# Editing a nanobody against bacterial acylphosphatase

Target, bacterial acylphosphatase: MQIKDNEGGQGGLLKALHIKVAGRVQGVWFRAGTQKAAQDLDLAGWVRNMPDGAVEIHIQGEKTSVDRLLSWCYHGSCGARVDKVDFNETEVDPLLKGFSIRY

Starting nanobody, numbered sequentially along the chain: QVQLVETGGGLVQAGGSLRLSCAASGNTSGIDSMGWYRQAPGKQRELVAAIVGKTRILYADSVQGRFTISRDNAKNAVYLQMNSLTPEDTAVYFCNAVLLIRGPTRTLEFYWGQGTQVTVSS

This is the structural model for those sequences.
């Protein structure tokens, strides 16, 4: 997937988002897709399935890359159907490294 | 709510071009993203192209370089110029809009058109 970014190449700003994705998003490889997308963007954080059927994500890293991961959540993995995305900015945790699936 | 109406589908020869249009009406304040998905018979719906927020444009790898998405914000409309079409592009094309709803958190809600058929003959 290709992204055109008109933000002028400003790097270095850190951003963190908490994201909740609702729809047909469990049992469709959504967590694995999130992890791959985050790794390709050099982002740290985690993703997990929620008991209510949603997927919960913490993502942090360079602002443009974080915003690109949020954009990925609009469609998700191939088999997913995204109906709703709740998100908010949150604090960067400087101790997080890499991107993991949590249970 | 938001209603989406697609136009511009049809039958075209391989190598040809089509331009799809989608207009949004109803409660259109807060539209964050508009875009196009497609679904071929027996296949899952897939993203084709989208404009997210003010600046981000996404394309599926299979259409990069051949399709161009654009938006007219004054008309709440999105367009898909499809060039160099192949039979693999045959599908129902759906317009999508994503609305940003502000509250204690921010929420994206997804709306869909009824679809327009694109058929590319060899």
């Amino acid at each position: 997937m290709q992204i055109k970014d008109n933000e002028g190449g400003q790097g270095g700003l850190l951003k963190a988002l908490h994201i909740k994705v609702a729809g047909r998003v469990q049992g469709v490889w959504f967590r694995a897709g999130t992890q791959k997308a985050a790794q390709d963007l050099d982002l740290a954080g985690w993703v997990r399935n929620m008991p209510d059927g949603a997927v919960e994500i913490h993502i942090q890293g360079e602002k443009t890359s974080v915003d690109r991961l949020l954009s990925w959540c609009y469609h998700g993995s191939c088999g997913a159907r995204v109906d709703k995305v709740d998100f908010n900015e949150t604090e960067v945790d400087p101790l997080l490294k890499g991107f993991s699936i949590r249970y | 709510q938001v209603q989406l109406v697609e136009t511009g589908g049809g039958l075209v020869q391989a190598g040809g071009s089509l331009r799809l249009s989608c207009a949004a009406s109803g409660n259109t304040s807060g539209i964050d993203s508009m875009g196009w998905y497609r679904q071929a018979p027996g296949k899952q719906r897939e993203l084709v192209a989208a404009i997210v927020g003010k600046t981000r444009i996404l394309y599926a790898d299979s259409v990069q370089g051949r399709f161009t998405i654009s938006r007219d914000n004054a008309k709440n409309a999105v367009y898909l110029q499809m060039n160099s079409l192949t039979p693999e592009d045959t599908a129902v094309y759906f317009c999508n809009a994503v609305l940003l709803i502000r509250g204690p958190t921010r929420t994206l809600e997804f709306y869909w058109g009824q679809g327009t058929q694109v058929t590319v003959s060899s």

All structures and the effect of every edit were computational predictions, not measurements.

## Round 1: p.Arg56Met/p.Thr105Ile

The pair p.Arg56Met/p.Thr105Ile was predicted to be helpful and gave the new parent sequence. The starting nanobody could not be placed reliably on the target. Now Met56 in CDR2 lay against the target's helical Arg68 and Ser71, and Ile105 in CDR3 against its strand residue Asp86. Removing a positive charge near target Arg68 may have helped, although neither edit was tested alone.

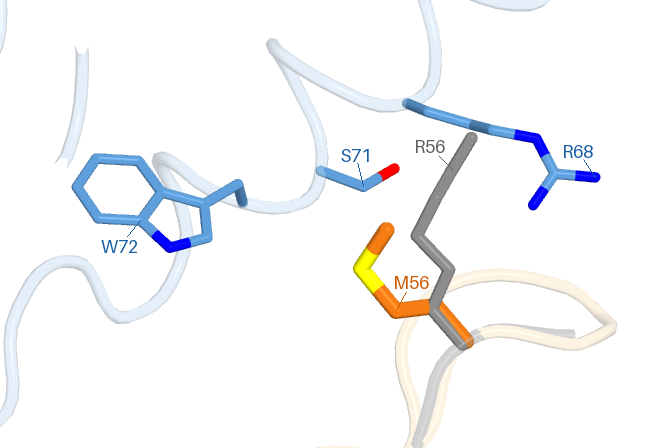
The p.Arg56Met edit, old side chain gray and new orange, with target Arg68, Ser71 and Trp72 in blue and the old binder overlaid on the new pose. Dashes in these pictures mark polar contacts in a single prediction; the text follows the consensus of the predictions, so the two can differ.

## Round 2: p.Ser33Asp/p.Phe110Arg

Predicted to be very harmful, p.Ser33Asp/p.Phe110Arg was discarded. In the parent sequence, Ser33 in CDR1 touched target Tyr74 and hydrogen-bonded to His75, while Phe110 in CDR3 covered target Tyr74 and Val82 through Val85. The variant had no reliable placement, perhaps because new charges were costly to bury beside the tyrosine.

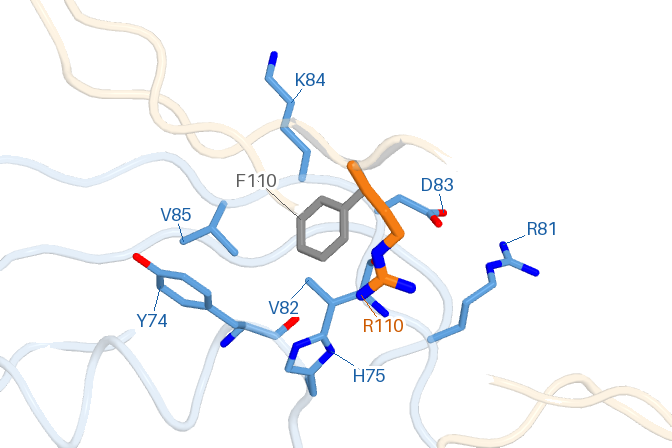
The p.Phe110Arg edit overlaid on the earlier pose, near target Tyr74, His75 and Arg81 through Val85.

## Round 3: p.Val52Thr/p.Ile105Thr

The edits p.Val52Thr/p.Ile105Thr were predicted to be harmful and were dropped. In CDR2, Thr52 kept valine's contact with target Tyr74 but lost Ser71, as did the binder's Met56. Residue 105 moved from target Asp86 to Asn88. Both edits made hydrophobic side chains more polar, which may have loosened the packing.

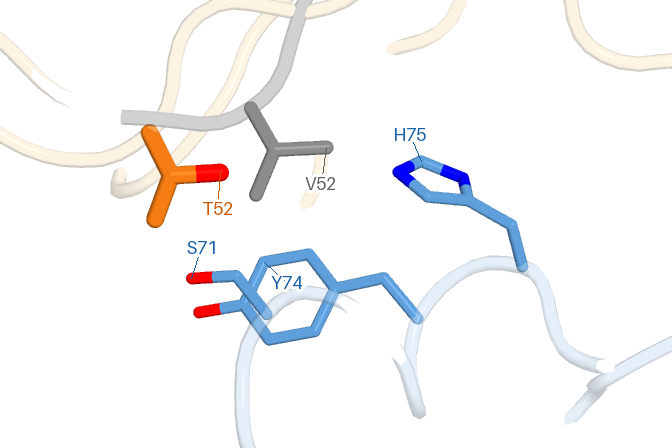
The p.Val52Thr edit beside target Ser71, Tyr74 and His75.

## Round 4: p.Glu109Leu

The CDR3 edit p.Glu109Leu was predicted to be harmless but no real gain, so the parent sequence stayed. Glu109 had no steady partner, whereas leucine rested against target Lys84. The binder's Ile105 gained target Asn88 and its Val52 lost target Ser71, so the changes may have cancelled out.

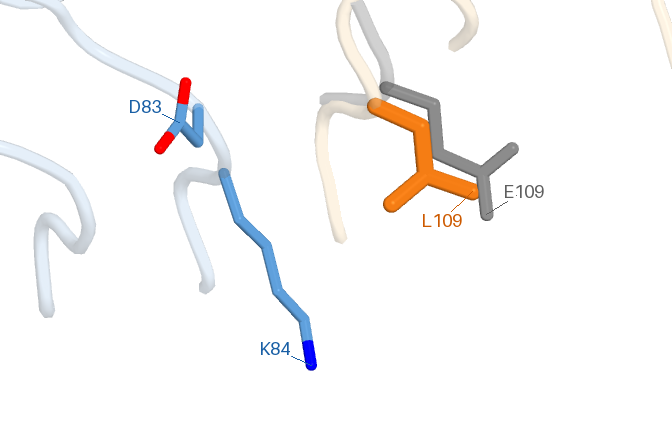
The p.Glu109Leu edit beside target Asp83 and Lys84.

## Round 5: p.Arg106Asn

Also in CDR3, p.Arg106Asn was predicted to be very helpful and was carried forward. Arg106 already touched target Phe87 and shared a main-chain hydrogen bond with it. Asparagine kept both and added a hydrogen bond to that residue's backbone, while the binder's Ile105 gained target Asn88. A short amide can satisfy exposed backbone groups on a strand, which plausibly explained the gain.

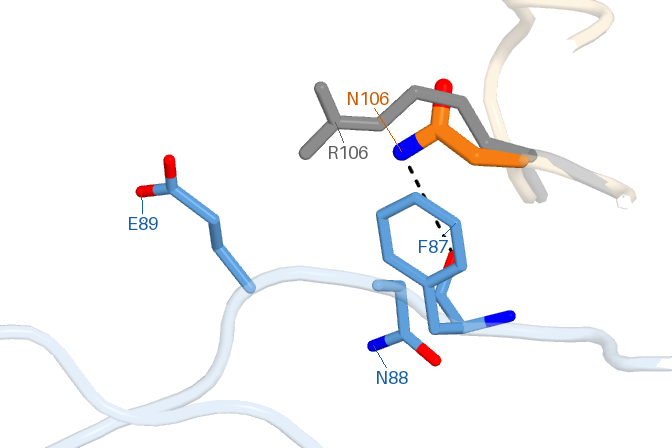
The p.Arg106Asn edit with target Phe87, Asn88 and Glu89.

## Round 6: p.Glu109Leu

On the updated parent sequence, p.Glu109Leu was predicted to be harmful and was left out. Glutamate again lacked a steady partner, and leucine only grazed target Lys84. These contacts did not explain the decline.

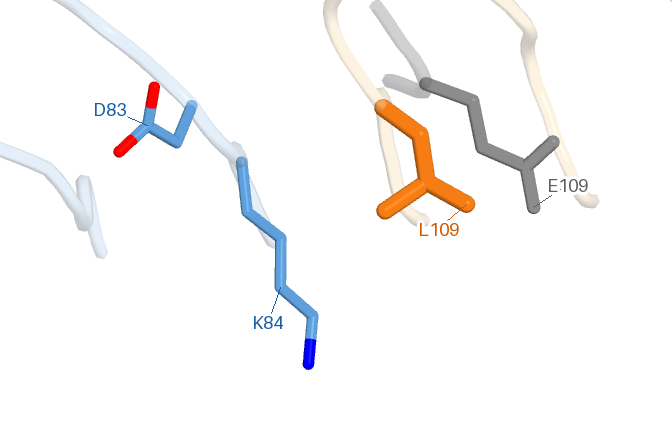
The p.Glu109Leu edit near target Asp83 and Lys84.

## Round 7: p.Leu58Phe/p.Leu100Pro/p.Phe110Gln

The set p.Leu58Phe/p.Leu100Pro/p.Phe110Gln was predicted to be very harmful and was rejected. The pose shifted, and residue 58 in CDR2 traded target His75 for Trp72. Pro100 in CDR3 still met target Phe87, but Gln110 kept only target Tyr74, which the binder's Asp32 and Ser33 both lost. No single edit could be blamed.

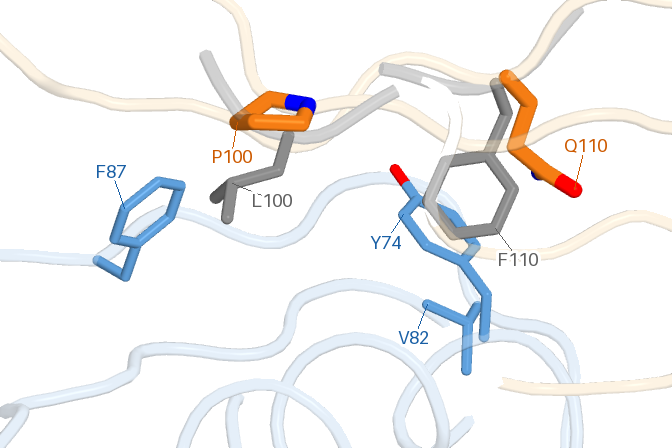
The p.Phe110Gln/p.Leu100Pro edits with target Tyr74, Val82 and Phe87, the old binder overlaid on the new pose.

## Round 8: p.Leu100Phe/p.Ile105Leu/p.Leu108Ile

The CDR3 edits p.Leu100Phe/p.Ile105Leu/p.Leu108Ile were predicted to be very harmful and were not kept. Leu100 had touched target Phe87, and Ile105 target Asp86 and Asn88. Leu108 had nestled among target Tyr74, Val85 and Phe87, pairing its backbone with Val85. No dependable pose remained although every replacement was hydrophobic, suggesting that shape mattered too.

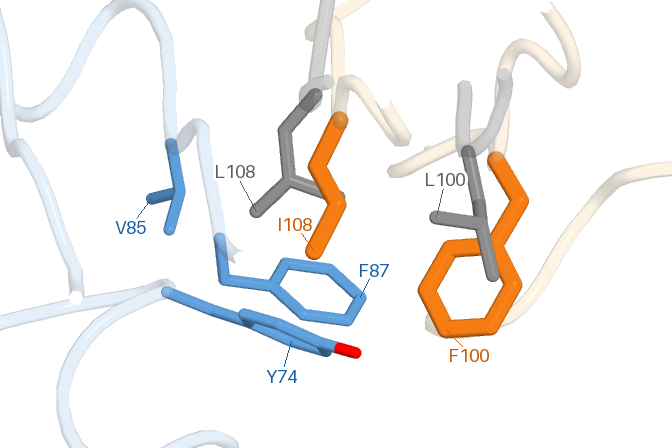
The p.Leu108Ile/p.Leu100Phe edits with target Tyr74, Val85 and Phe87.

## Round 9: p.Asp32Trp

Alone, p.Asp32Trp in CDR1 was predicted to be very harmful, and the parent sequence stood. Like aspartate, tryptophan touched and hydrogen-bonded to target Tyr74. However, the pose shifted, separating the binder's Gln44, Val52 and Ile105 from target Arg24, Tyr74 and Asn88, respectively. The large ring may have lacked room in this sequence context.

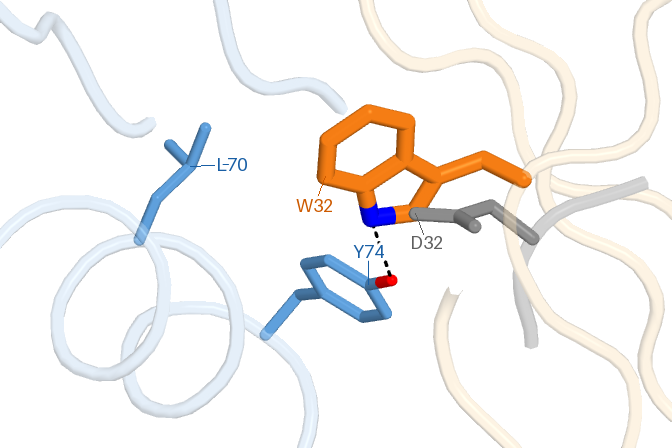
The p.Asp32Trp edit beside target Leu70 and Tyr74.

## Round 10: p.Val52Leu/p.Leu100Tyr/p.Thr107Val

Together, p.Val52Leu/p.Leu100Tyr/p.Thr107Val were predicted to be very harmful and were set aside. Val107 in CDR3 still touched target Lys84 but lacked threonine's hydroxyl, and the hydrogen bond to target Asp86 disappeared. Leu52 lost target Ser71, while Tyr100 retained target Phe87. The binder's Ser33 also lost its bond to target His75, so missing polar contacts may have contributed.

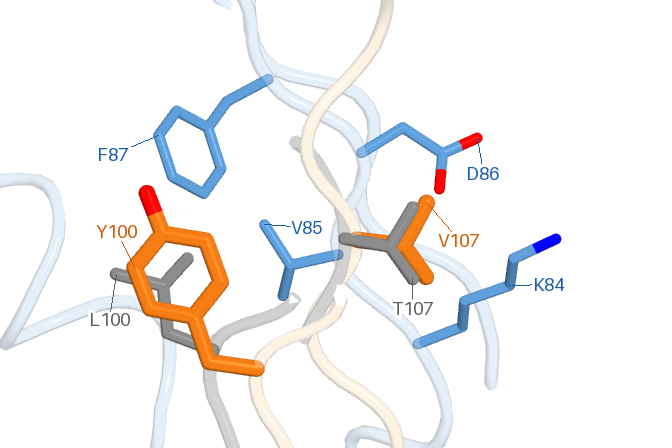
The p.Thr107Val/p.Leu100Tyr edits along target Lys84 through Phe87.

## Round 11: p.Asp32Trp/p.Pro104Arg

The pairing p.Asp32Trp/p.Pro104Arg was predicted to be very harmful and went no further. Trp32 merely brushed target Tyr74, giving up aspartate's hydrogen bond. Residue 104 in CDR3 hardly reached target Asn88 as either proline or arginine, so it apparently offered no compensation.

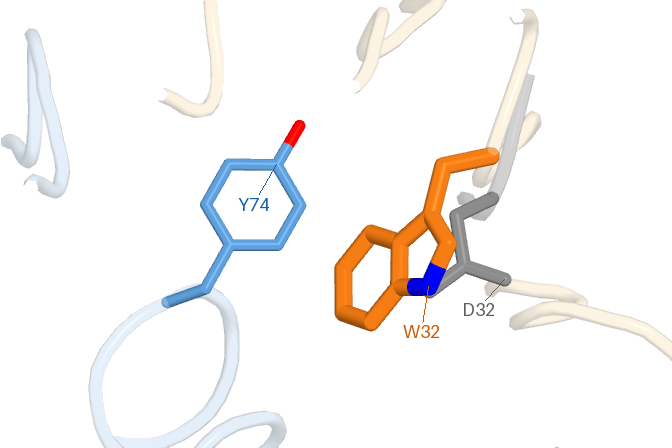
The p.Asp32Trp edit next to target Tyr74.

## Round 12: p.Asn106Val/p.Phe110Leu

Predicted to be very harmful, p.Asn106Val/p.Phe110Leu was rejected. The nanobody took a different pose, with Val106 against target Asp67 and Leu110 touching only target Tyr74. Losing the hydrogen bonds to target Phe87 may have released CDR3 from the strand, though the edits' effects could not be separated.

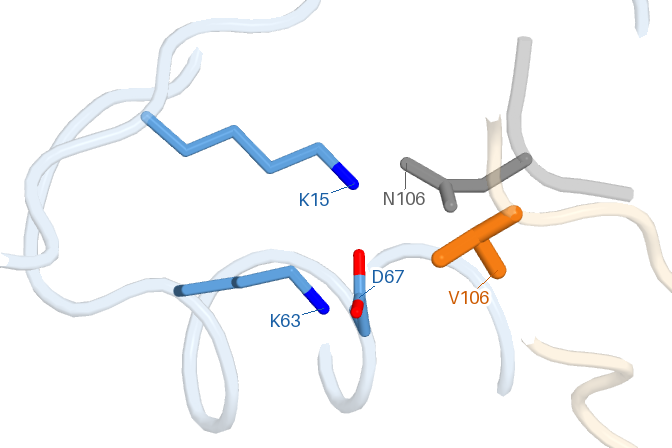
The p.Asn106Val edit with target Lys15, Lys63 and Asp67, the old binder overlaid on the new pose.

## Round 13: p.Ile105Arg/p.Leu108Asp/p.Phe110Met

The combination p.Ile105Arg/p.Leu108Asp/p.Phe110Met was predicted to be harmful and was dropped. Arg105 found no steady partner, and Met110 kept only target Tyr74. Asp108 brought charge between target Tyr74 and Phe87 and lost the backbone pairing with Val85. In the shifted pose, the binder's Asp32 formed a salt bridge with target Arg68, apparently too little to offset these losses.

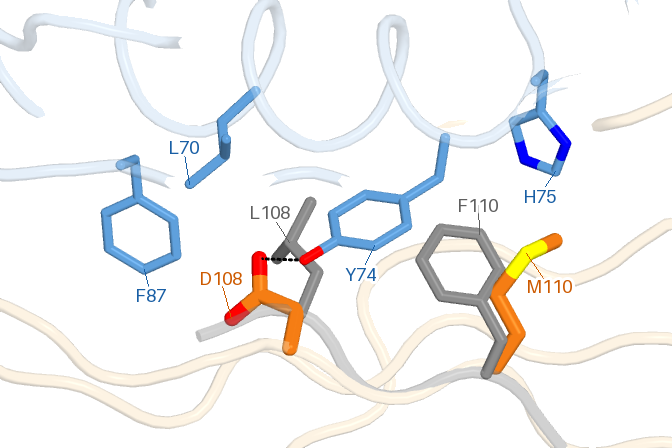
The p.Leu108Asp/p.Phe110Met edits with target Leu70, Tyr74, His75 and Phe87, the old binder overlaid on the new pose.

## Round 14: p.Ser33Ala/p.Ile105Pro/p.Leu108Phe

The edits p.Ser33Ala/p.Ile105Pro/p.Leu108Phe were predicted to be very harmful, leaving the parent sequence unchanged. Phe108 kept leucine's contacts and added target Leu70. But Ala33 lost the hydrogen bond to target His75, Pro105 lost target Asn88, and Asn106 lost its extra bond to target Phe87. The added packing seemingly could not replace these interactions.

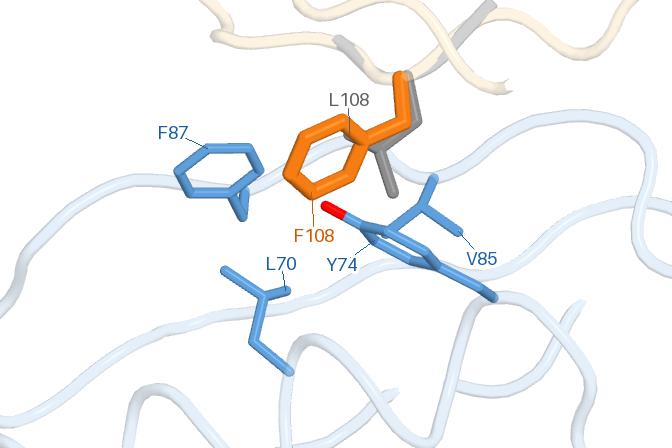
The p.Leu108Phe edit among target Leu70, Tyr74, Val85 and Phe87.

## Round 15: p.Asp32Ser/p.Ser33Phe

In CDR1, p.Asp32Ser/p.Ser33Phe was predicted to be very harmful and was discarded. Ser32 scarcely reached target Tyr74, and Phe33 leaned on that ring without serine's bond to target His75. Losing this loop's hydrogen bonds was a plausible cause.

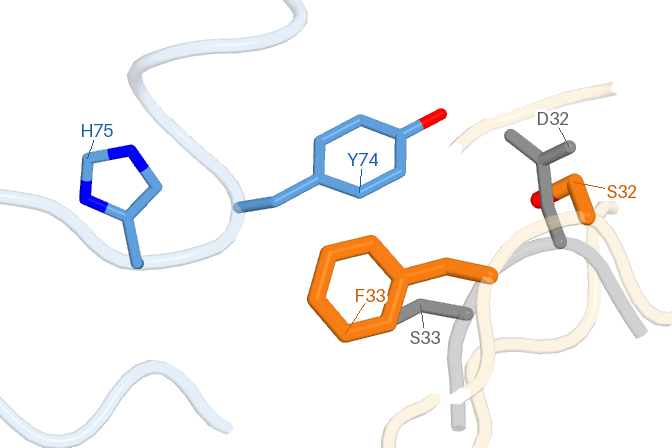
The p.Ser33Phe/p.Asp32Ser edits beside target Tyr74 and His75.

## Round 16: p.Asp32Trp/p.Glu109Leu/p.Phe110Pro

The set p.Asp32Trp/p.Glu109Leu/p.Phe110Pro was predicted to be helpful and entered the parent sequence. Trp32 exchanged aspartate's hydrogen bond for packing across the target helix at Leu70, Ser71 and Tyr74. Leu109 met target Lys84, Pro110 kept only target Tyr74, and Leu108 gained target Leu70.

The tryptophan and leucine edits had each been predicted to be harmful alone on the same parent sequence. Shrinking residue 110 to proline may have let tryptophan settle against the helix, although proline was never tested by itself.

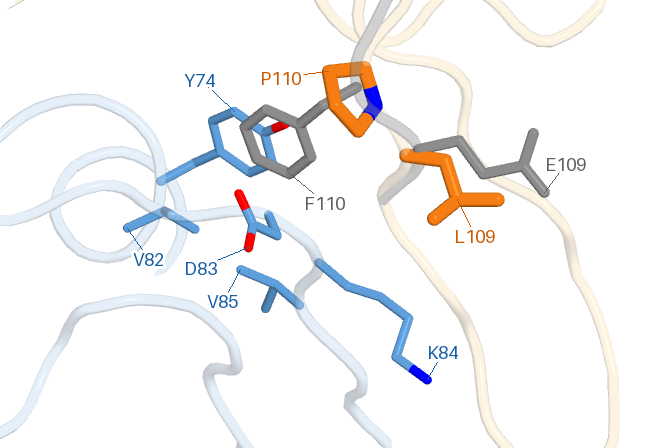
The p.Phe110Pro/p.Glu109Leu edits with target Tyr74 and Val82 through Val85.

## Round 17: p.Trp32Leu/p.Met56Gln

The pair p.Trp32Leu/p.Met56Gln was predicted to be very harmful and was not adopted. Leu32 made no steady contact where tryptophan had spanned the helix. Gln56 hydrogen-bonded to target Ser71 but gave up methionine's packing against target Arg68 and Ser71. Together, these losses suggested that the helix favored broad nonpolar coverage.

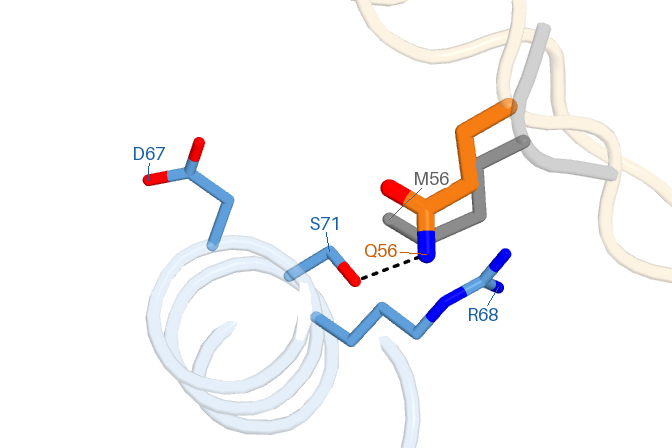
The p.Met56Gln edit near target Asp67, Arg68 and Ser71.

## Round 18: p.Leu108Gln

By itself, p.Leu108Gln was predicted to be very harmful and was rejected. Glutamine preserved the backbone bond to target Val85 and the packing against Val85 and Phe87, but lost Leu70 and Tyr74. The binder's Trp32 also lost target Leu70. A polar amide probably suited this hydrophobic patch poorly.

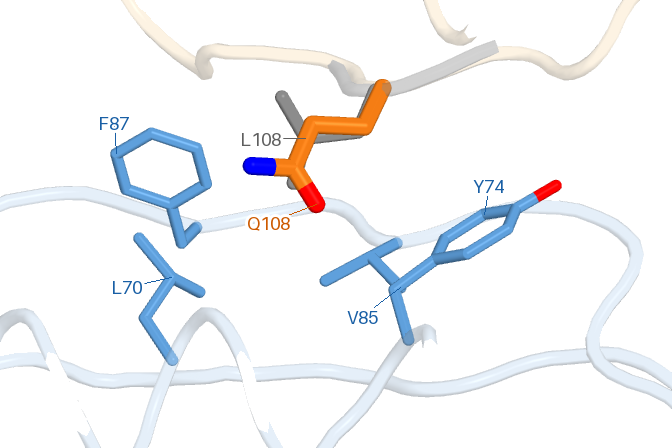
The p.Leu108Gln edit among target Leu70, Tyr74, Val85 and Phe87.

## The resulting design

The best design came from round 16 and carried p.Asp32Trp/p.Arg56Met/p.Thr105Ile/p.Arg106Asn/p.Glu109Leu/p.Phe110Pro. It was predicted to be far better than the start, with a confidently modelled interface.

Final sequence: QVQLVETGGGLVQAGGSLRLSCAASGNTSGIWSMGWYRQAPGKQRELVAAIVGKTMILYADSVQGRFTISRDNAKNAVYLQMNSLTPEDTAVYFCNAVLLIRGPINTLLPYWGQGTQVTVSS

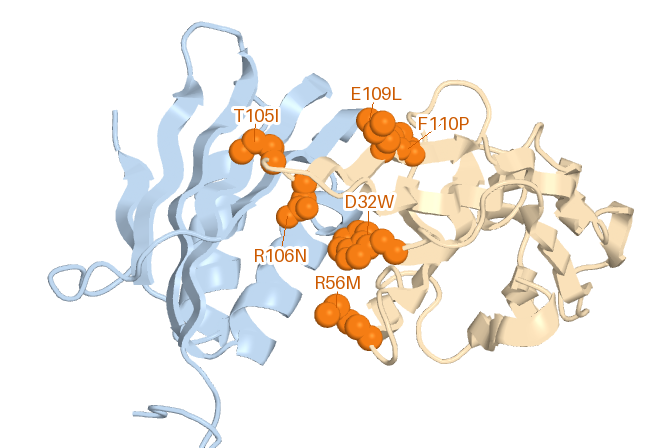
The final complex, target pale blue and binder pale orange, with side chains that differ from the start as orange spheres.

## What this target wants from a binder

Along the target strand from Lys84 to Asn88, the predictions favored a CDR3 that paired backbones through binder positions 106 and 108. Single edits gave the clearest evidence: a short amide, asparagine, at 106, and a hydrophobic leucine at 108 bridging strand and helix. Ile105 and the hydroxyl of Thr107, both facing target Asp86, were supported only by combined edits.

On the target helix, the predictions favored methionine at binder position 56 and a small hydrogen-bonding serine at 33. Target His75 was held by that serine and by the binder's Tyr37, Leu47, Ala50 and Leu58. The binder's Trp32 was favored only alongside Leu109 and Pro110, and every other set that replaced Phe110 fared worse.

The predictions argued against polar or charged residues at binder position 108, against sacrificing hydrogen bonds to target His75, Asp86 or Phe87, and against assuming that an edit would behave alike in every parent sequence.